# Changes to a minibinder against phosphohistidine phosphatase SixA

The target was phosphohistidine phosphatase SixA from Leptonema illini.

Target sequence: MKLVLMRHAEAVEVPEKGERALTAKGHRDAEKMGRMLRSSGWQWTEVRSSPVLRARQTAEHIAPLLHTQHRIDPLLQPGVTPEQFLGGLDGLVQSSAQLCIFHMPDIAYVASRLLGIESSHLFFSPGSALAVNMASRGGECIQIFQYQPDFIG

Starting binder sequence: SEERLLKQLKSIFSPSVAEKAFEAFLKGKPFEIEDPNGKPVSWTATASPFVADDDDDDDDGDGYNFLIEKEKN

This is the structural model for those sequences.
């Protein structure tokens, strides 16, 4: 089964009001990533996002492209630990894919725990995603597929 | 095209790991990445080209499905 870890797309640094929203590039990148993930042919069960605006906006581009539902998940808010993230992985189906959209540095710590790669080697640029193929036994991750929006045609 | 693969790797991996993975792919050899305890773990790197299914022509096209797998020991 595939677990896809994605950092929200590019967001403004200083919002005029309220929360940081996606930039124009961030909106385009989110759509590009949605089309790329669709081209995988995987069976998508869910797009989960952090409740933060920039993550919600990223997910709102992608969930319709994947023909699945977007769920706002408070678990994914800034500060989630790998233990909390893994403890909240429910409903993973063997032949399915799930997208989780959240934040640095949390996403790097989750990826470090899943892959056994020291976290100082993991940087998620805005809008980048890492797909992990999870083994059915022991939960060990055996394959990585890497995507980023500036690389997509 | 190989420059684009290295750039793709750097979007998620540190420069040192990205460069190791890139060279390992070019040479057909395994490479090492430290685990959280500082122990080296061996990985193999392969890449296959892909074409994204989109209707937008403003990008430079092709990318790679870059696959990293832990070596069996």
């Amino acid at each position: 089964m595939k677990l896809v870890l994605m950092r929200h797309a590019e967001a403004v640094e200083v919002p005029e009001k309220g929360e940081r929203a996606l930039t124009a590039k961030g909106h385009r990148d989110a759509e590009k990533m949605g089309r790329m993930l669709r081209s995988s042919g995987w069976q998508w069960t869910e797009v989960r996002s952090s409740p933060v605006l920039r993550a919600r906006q990223t997910a709102e581009h992608i969930a319709p492209l994947l023909h699945t539902q977007h769920r706002i998940d408070p678990l994914l808010q800034p500060g989630v630990t790998p233990e909390q993230f893994l403890g909240g992985l429910d409903g993973l189906v063997q032949s399915s894919a799930q997208l989780c959209i959240f934040h640095m540095p949390d996403i790097a710590y989750v990826a470090s725990r899943l892959l056994g790669i020291e976290s100082s080697h993991l940087f998620f640029s805005p809008g980048s995603a890492l797909a992990v193929n999870m083994a059915s036994r022991g939960g060990e991750c055996i394959q990585i597929f890497q995507y980023q929006p500036d690389f997509i045609g | 095209s190989e420059e684009r693969l290295l750039k793709q790797l750097k979007s998620i991996f540190s420069p040192s790991v990205a460069e190791k993975a890139f060279e390992a792919f070019l040479k057909g050899k395994p490479f090492e990445i430290e685990d959280p305890n500082g122990k080296p773990v061996s990985w193999t790197a392969t890449a296959s080209p892909f074409v994204a299914d989109d209707d937008d022509d403003d990008d430079d096209g092709d990318g790679y499905n870059f696959l990293i797998e832990k070596e069996k020991n």

All structures and effects on binding described here were computed, and none was measured.

1. Gly63His left predicted affinity essentially unchanged. Gly63, in the binder's third strand, had only grazed target Phe151. The histidine packed against target Met36, and binder Phe50 gained contact with target Ser39, but these additions brought no clear benefit. The starting design remained the parent.

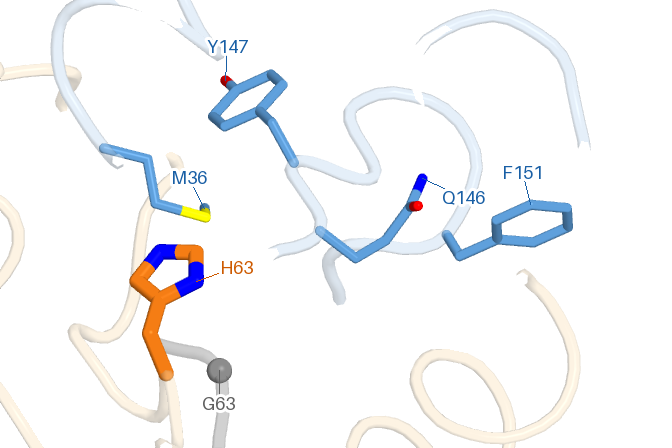
Gly63His near target Met36, Gln146, Tyr147 and Phe151, with the old side chain in gray, the new one in orange and target residues in blue. In every panel, a dashed line is a polar contact in that particular model; the text counts only contacts that most of the models share.

2. Ser14Asn/Phe66His came out far behind in the prediction. In the parent, Ser14, in the loop after the first helix, had hydrogen-bonded to target His121 through both backbone and side chain and rested against His121 and Phe123. Phe66, in the third strand, had lain at the edge of target Ile144 to Gln146. The mutant could not be placed reliably on the target, so its contacts were unknown, and neither change could be blamed alone. It was discarded.

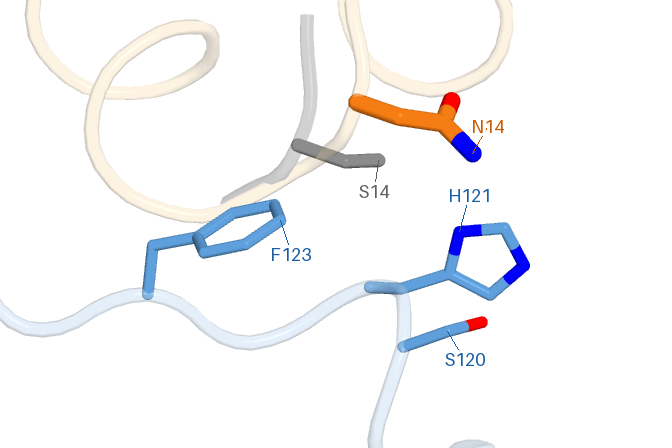
Ser14Asn, laid onto the earlier design's pose, with target Ser120, His121 and Phe123.

3. The predicted effect of Gly63Asp was neutral. Like the glycine, the aspartate made only marginal contact with target Phe151. Since histidine had also been tolerated, this third-strand position seemed to contribute little to the interface. The parent was retained.

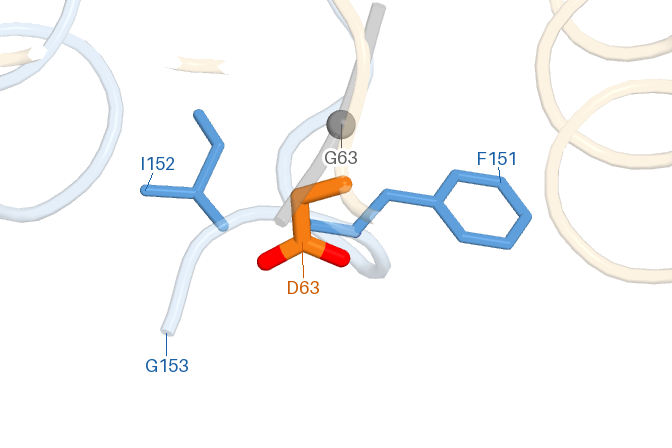
Gly63Asp beside target Phe151, Ile152 and Gly153.

4. With Glu34Lys/Ala52Val/Leu67Thr, predicted affinity increased. Ala52, in a binder loop, had made no lasting contact, whereas the larger valine packed against Arg35 and Met36 on a target helix. In the first strand, Lys34 lost the backbone hydrogen bond that Glu34 had made with target Glu118. In the third strand, Thr67 kept the leucine's contact with target Gln143 but not with Phe145. The new hydrophobic packing may have helped, as may removing a negative charge near Glu118, but the changes were not separated. This mutant became the parent.

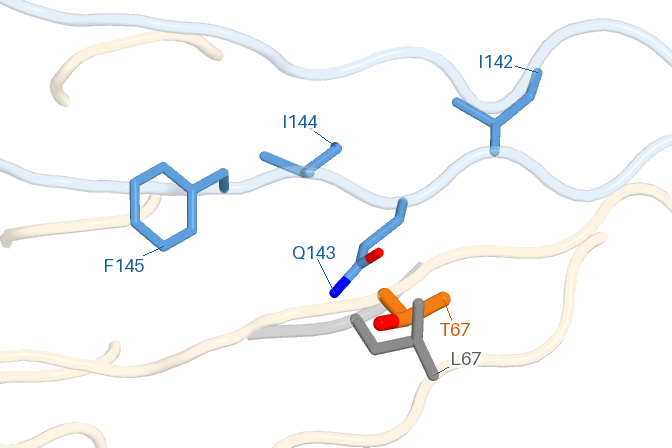
Leu67Thr alongside target Ile142, Gln143, Ile144 and Phe145.

5. Phe13Asn caused a large decrease in predicted affinity. The phenylalanine, in the loop after the first helix, had packed against target Leu122 and Ile144. Asparagine gave up that packing and formed a hydrogen bond to target Gln146. A small polar amide apparently could not make up for an aromatic ring covering these hydrophobic side chains, and Phe13 was kept.

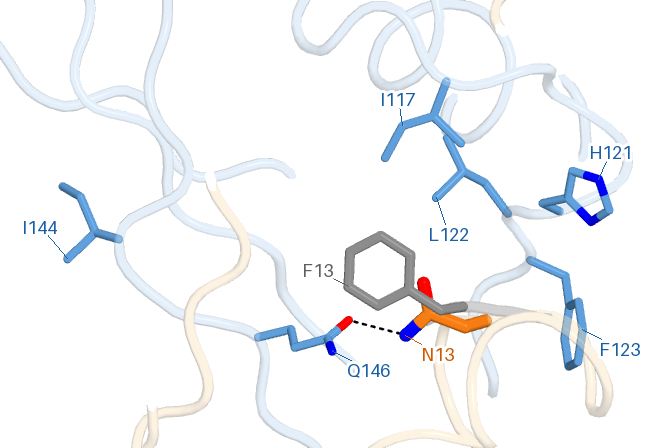
Phe13Asn among target Ile117, His121, Leu122, Phe123, Ile144 and Gln146.

6. Pro36Trp came out level with the parent in the prediction. The proline, in the loop after the first strand, had rested on target Gly116, and the tryptophan did the same. The much larger ring found no further partner, which probably explained the lack of effect. The change was not adopted.

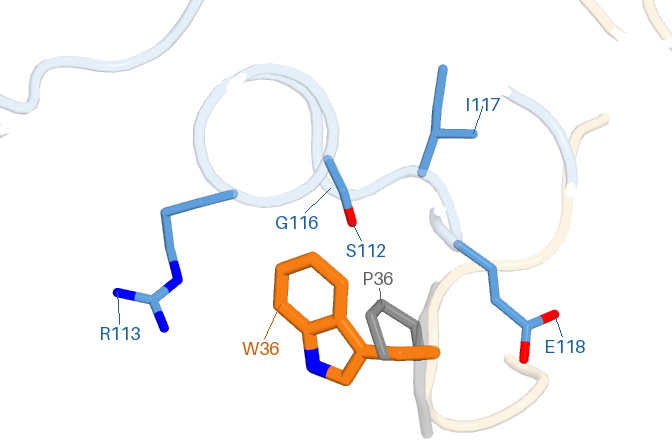
Pro36Trp near target Ser112, Arg113, Gly116, Ile117 and Glu118.

7. For Ile33Leu, the predicted effect was positive. Isoleucine in the first strand had packed against target Ile117, and leucine kept this contact while also reaching target His121. The backbone of binder Lys34 gained a hydrogen bond to His121, and the side chain of binder Ser14 lost its own. Moving the branch point one carbon outward seemed to give a better fit to this target loop without sacrificing hydrophobicity. Leu33 was carried forward.

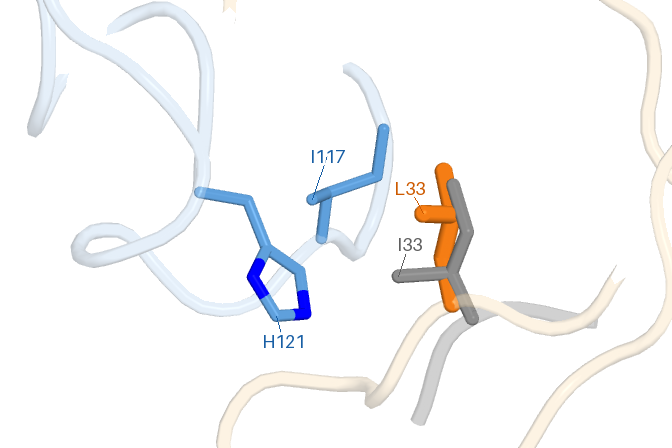
Ile33Leu with target Ile117 and His121.

8. Lys7Tyr/Val52Thr decreased predicted affinity. Lys7, in the first helix, had made a backbone hydrogen bond to target Gln148 and packed against Gln148 and Phe151. Tyrosine stayed against Gln148 and hydrogen-bonded to target Asp150, but lost the other contacts. In the binder loop, Thr52 no longer held the valine's packing against target Arg35 and Met36. Threonine resembles valine in shape, so its hydroxyl may have been a poor match for that patch, although either change could have caused the decrease. Neither was kept.

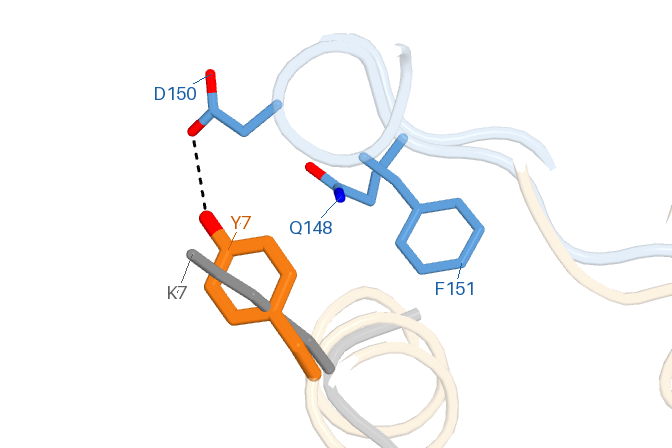
Lys7Tyr beside target Gln148, Asp150 and Phe151.

9. Val52Leu made no appreciable difference to predicted affinity. Leucine preserved this loop position's packing against target Arg35 and Met36 and extended it to Tyr147. Valine and leucine had both engaged the patch, while alanine and threonine had not, suggesting that a medium-sized nonpolar side chain was sufficient. Val52 stayed in the parent.

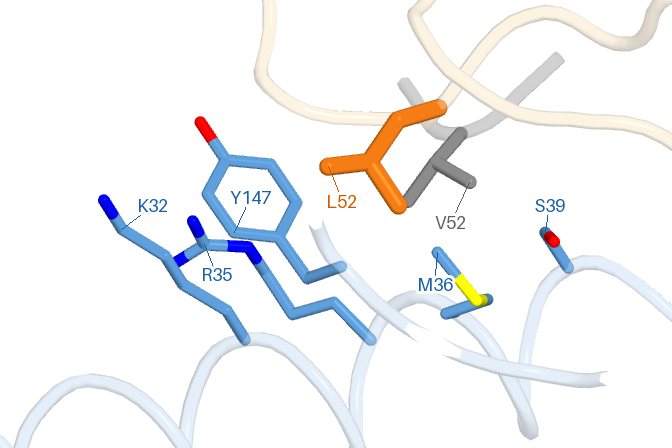
Val52Leu with target Lys32, Arg35, Met36, Ser39 and Tyr147.

10. The predicted effect of Lys7Leu/Asp35Tyr was strongly negative. Leucine in the first helix lost the lysine's backbone hydrogen bond and its packing on target Gln148 and Phe151, leaving only a glancing contact with Gln148. Binder position 35, in the first strand, skirted target Gly116 to Glu118 both before and after. Both mutants lacking Lys7 had now fallen behind, consistent with a useful role for a long, positive side chain near target Asp150. Each carried a second change, however, so this remained an inference. The parent was unchanged.

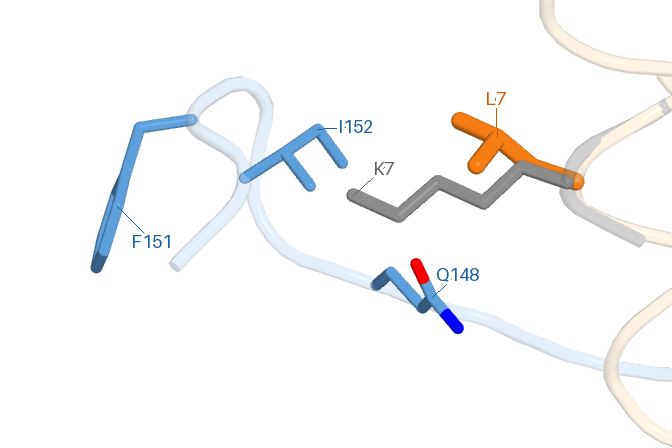
Lys7Leu near target Gln148, Phe151 and Ile152.

11. Asp53Glu was neutral in the prediction. Both acids, in the binder's aspartate-rich loop, only brushed target Ser39, so the extra methylene group added no contact of its own. A hydrogen bond appeared between binder Gln8 and the backbone of target Gln146, without evident benefit. Asp53 was retained.

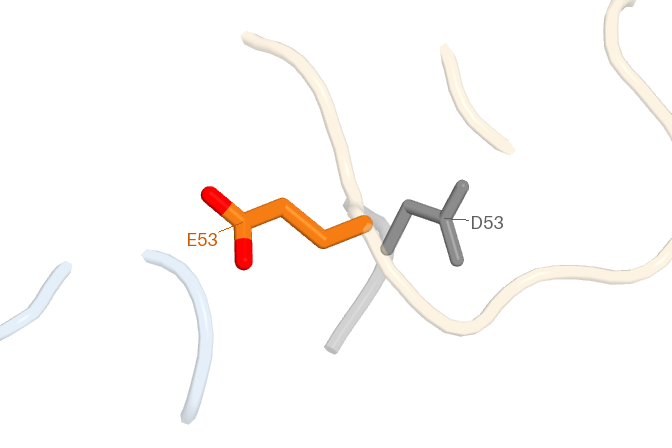
Asp53Glu, with no target residue close enough to be drawn.

12. Predicted affinity held steady with Asp54Gly. Neither residue at this loop position made persistent contact with the target, suggesting that the carboxylate was dispensable. Elsewhere, binder Arg4 gained packing on target Phe151, while binder Lys7 lost its backbone hydrogen bond to target Gln148. The mutant did not replace the parent.

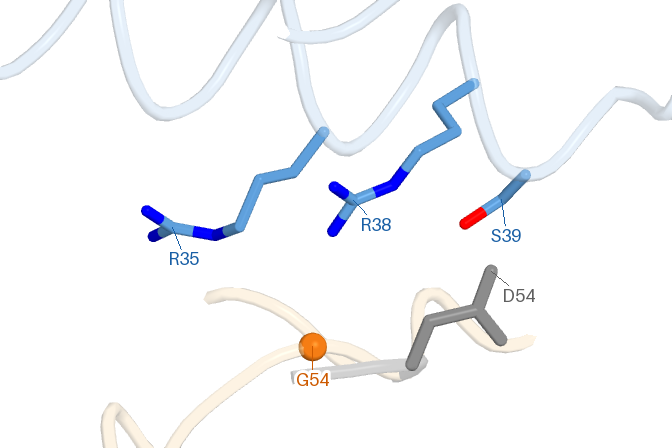
Asp54Gly with target Arg35, Arg38 and Ser39.

13. Pro36Gly came out about even with the parent in the prediction. The proline's packing on target Gly116 and Ile117 dwindled to slight contact. Binder Gln8 gained a hydrogen bond to the backbone of target Gln146, and binder Lys7 lost its bond to target Gln148. With both tryptophan and glycine tolerated, side-chain size appeared to matter little at this loop position. Pro36 was left in place.

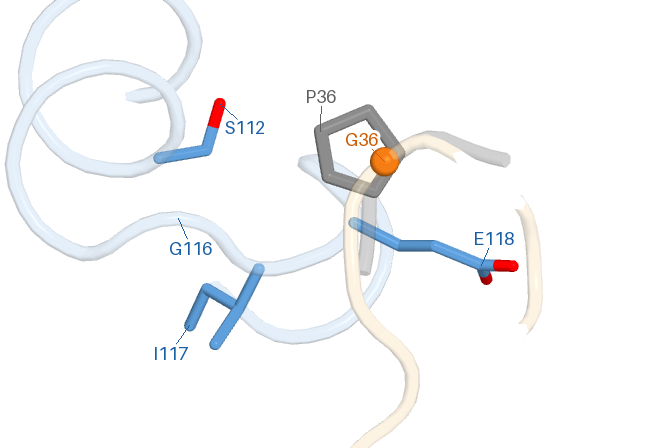
Pro36Gly near target Ser112, Gly116, Ile117 and Glu118.

14. Ser14Val/Phe66Trp came out ahead in the prediction. Valine preserved the loop's backbone hydrogen bond with target His121 and packed against that residue, where serine had packed against Phe123. In the third strand, Phe66 had been only loosely associated with the target, whereas Trp66 packed on target Ile144 and hydrogen-bonded to it backbone to backbone. Binder Ser11 lost a hydrogen bond to target Ser125, and binder Val52 lost contact with target Met36. Closer strand pairing and added nonpolar contact plausibly outweighed these losses, though the share of each change was unknown. Both entered the parent.

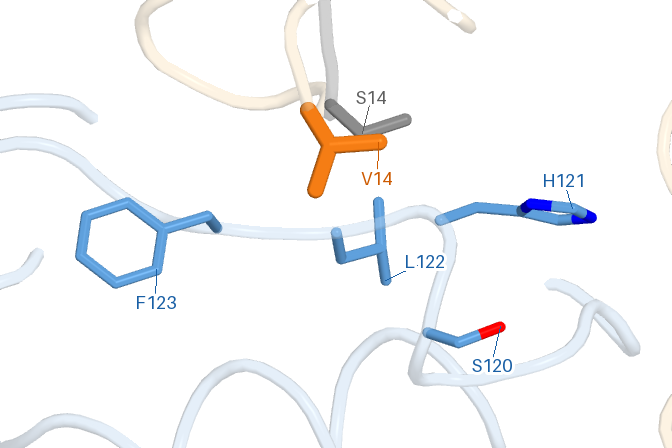
Ser14Val with target Ser120, His121, Leu122 and Phe123.

15. Predicted affinity decreased with Val14Tyr/Trp66Tyr. Tyr14 kept the backbone bond with target His121 and spread across Ser120 to Phe123, but Tyr66 lost both the backbone bond and the packing with target Ile144. The binder shifted on the target. Its Gln8 and Ile12 lost contact with Ile144 and its Lys7 with Gln148, while its Arg4 and Gln8 gained contacts with target Phe151 and Gln146, respectively. Either the bulk at position 14 or the loss of the tryptophan may have displaced it, and the broader contact of Tyr14 did not compensate. Val14 and Trp66 were retained.

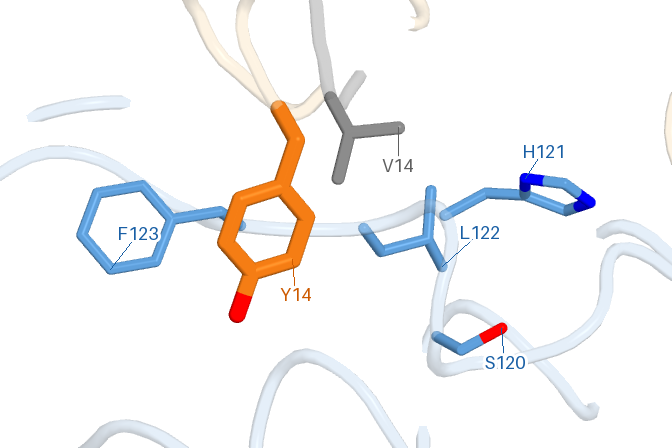
Val14Tyr against target Ser120, His121, Leu122 and Phe123.

16. Asp60Glu had no clear predicted effect. The aspartate, in the acidic loop, had packed on target Lys32, formed a salt bridge with Arg35 and made a backbone hydrogen bond to Tyr147. Glutamate replaced these with a salt bridge to Lys32, and binder Gln8 lost its hydrogen bond to the backbone of target Ile144. Either acid could apparently find a partner on this basic stretch of the target. The parent was kept.

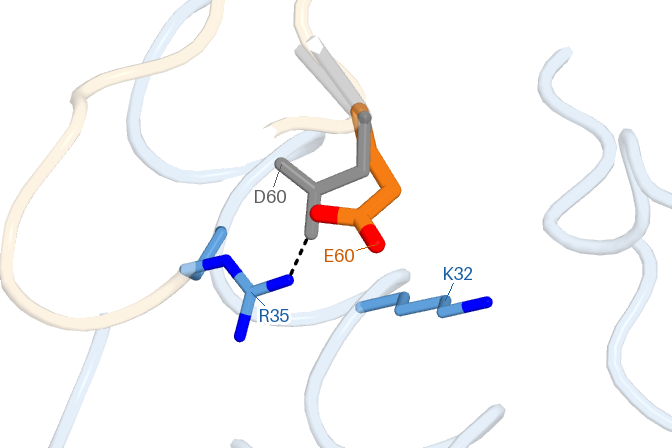
Asp60Glu with target Lys32 and Arg35.

17. Asp56Glu/Ile68Leu neither increased nor decreased predicted affinity to any clear degree. Binder loop position 56 had no stable target contact with either acid. In the third strand, Leu68 reproduced the isoleucine's backbone hydrogen bonding and packing with target Ile142, as might be expected of so conservative a change. Binder Arg4, Val52 and Lys70 gained contacts with target Phe151, Met36 and Leu115, respectively, to no evident advantage. Neither change was adopted.

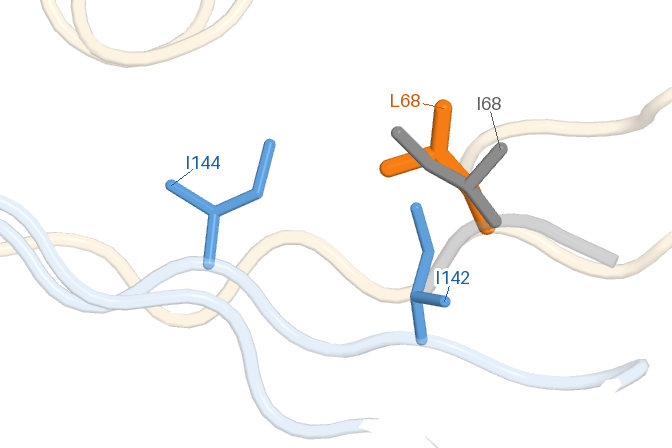
Ile68Leu beside target Ile142 and Ile144.

18. Asn65Leu increased predicted affinity. The asparagine, in the third strand, had made little contact with target Gln143 and Ile144, whereas leucine packed against Gln143 and Phe145. Binder Arg4 and Val52 also gained packing on target Phe151 and Met36, and binder Gln8 lost its hydrogen bond to the backbone of target Ile144. The same Arg4 and Val52 contacts had appeared in the preceding, neutral mutant, so the likelier cause was the placement of a hydrophobic side chain against the Phe145 ring. This mutant became the parent.

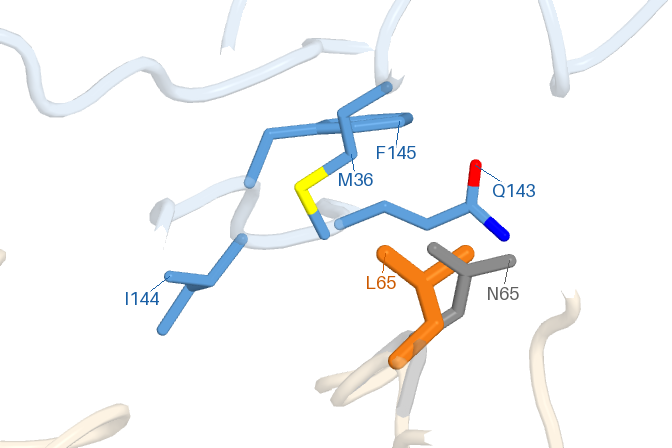
Asn65Leu with target Met36, Gln143, Ile144 and Phe145.

19. Ala45Leu came out behind in the prediction. Neither residue at this second-strand position had sustained contact with the target, so direct contacts did not explain the result. Elsewhere, binder Ile12 and Phe50 lost packing on target Leu130 and Ser40, and binder Lys70 lost its backbone bond with target Glu140, while binder Thr67 gained contact with target Gln143. The larger side chain may have disturbed the binder's own packing and thereby the interface. Ala45 was retained.

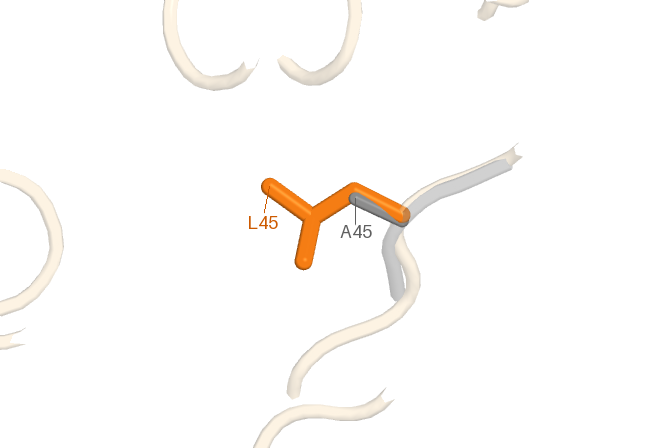
Ala45Leu, with no target residue near enough to be shown.

The best design was mutant 18, which differed from the start by Ser14Val/Ile33Leu/Glu34Lys/Ala52Val/Asn65Leu/Phe66Trp/Leu67Thr. It came out far ahead of the starting design in the prediction, and its interface was modelled with confidence.

Final binder sequence: SEERLLKQLKSIFVPSVAEKAFEAFLKGKPFELKDPNGKPVSWTATASPFVVDDDDDDDDGDGYLWTIEKEKN

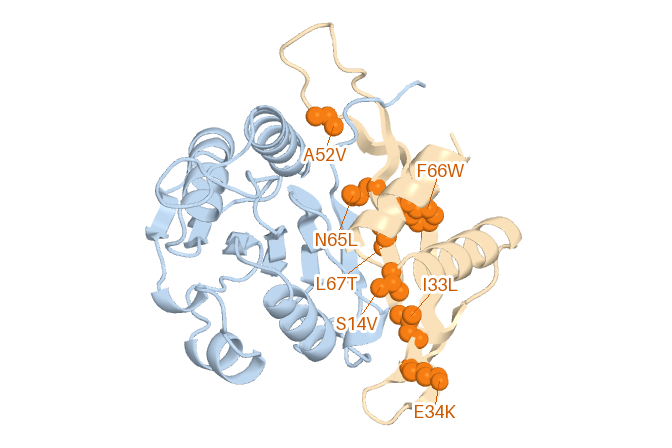
The final complex, with the target in pale blue, the binder in pale orange and side chains that differ from the start as orange spheres.

Overall, the predictions favored a binder that paired its backbone with the target's and covered the adjoining hydrophobic surface. Binder residues 11, 12 and 14 hydrogen-bonded to the backbone of target Ser125, Phe123 and His121, and residues 66, 68 and 70 to that of Ile144, Ile142 and Glu140. Among side chains, the strongest evidence was for a large hydrophobic residue at binder position 13, against target Leu122 and Ile144. Leucine was favored at position 33, against target Ile117 and His121, and at position 65, against target Gln143 and Phe145. Val14 and Trp66 were favored as a pair. Valine or leucine suited position 52, on target Arg35 and Met36, and isoleucine or leucine appeared to suit position 68. Binder Ile12, Trp43 and Phe50 supplied further hydrophobic packing but were never varied.

At the margins, the final model placed binder Lys7 in a salt bridge with target Asp150, and binder Asp53 and Asp56 in salt bridges with target Arg38 and Arg35. Binder positions 36, 53, 54, 56, 60 and 63 tolerated the changes tried. The predictions argued against a small polar residue at position 13 and a bulkier one at position 45. Less certainly, because these changes came in pairs, they disfavored replacing Lys7, or placing tyrosine at 35, threonine at 52, asparagine or tyrosine at 14, or histidine or tyrosine at 66.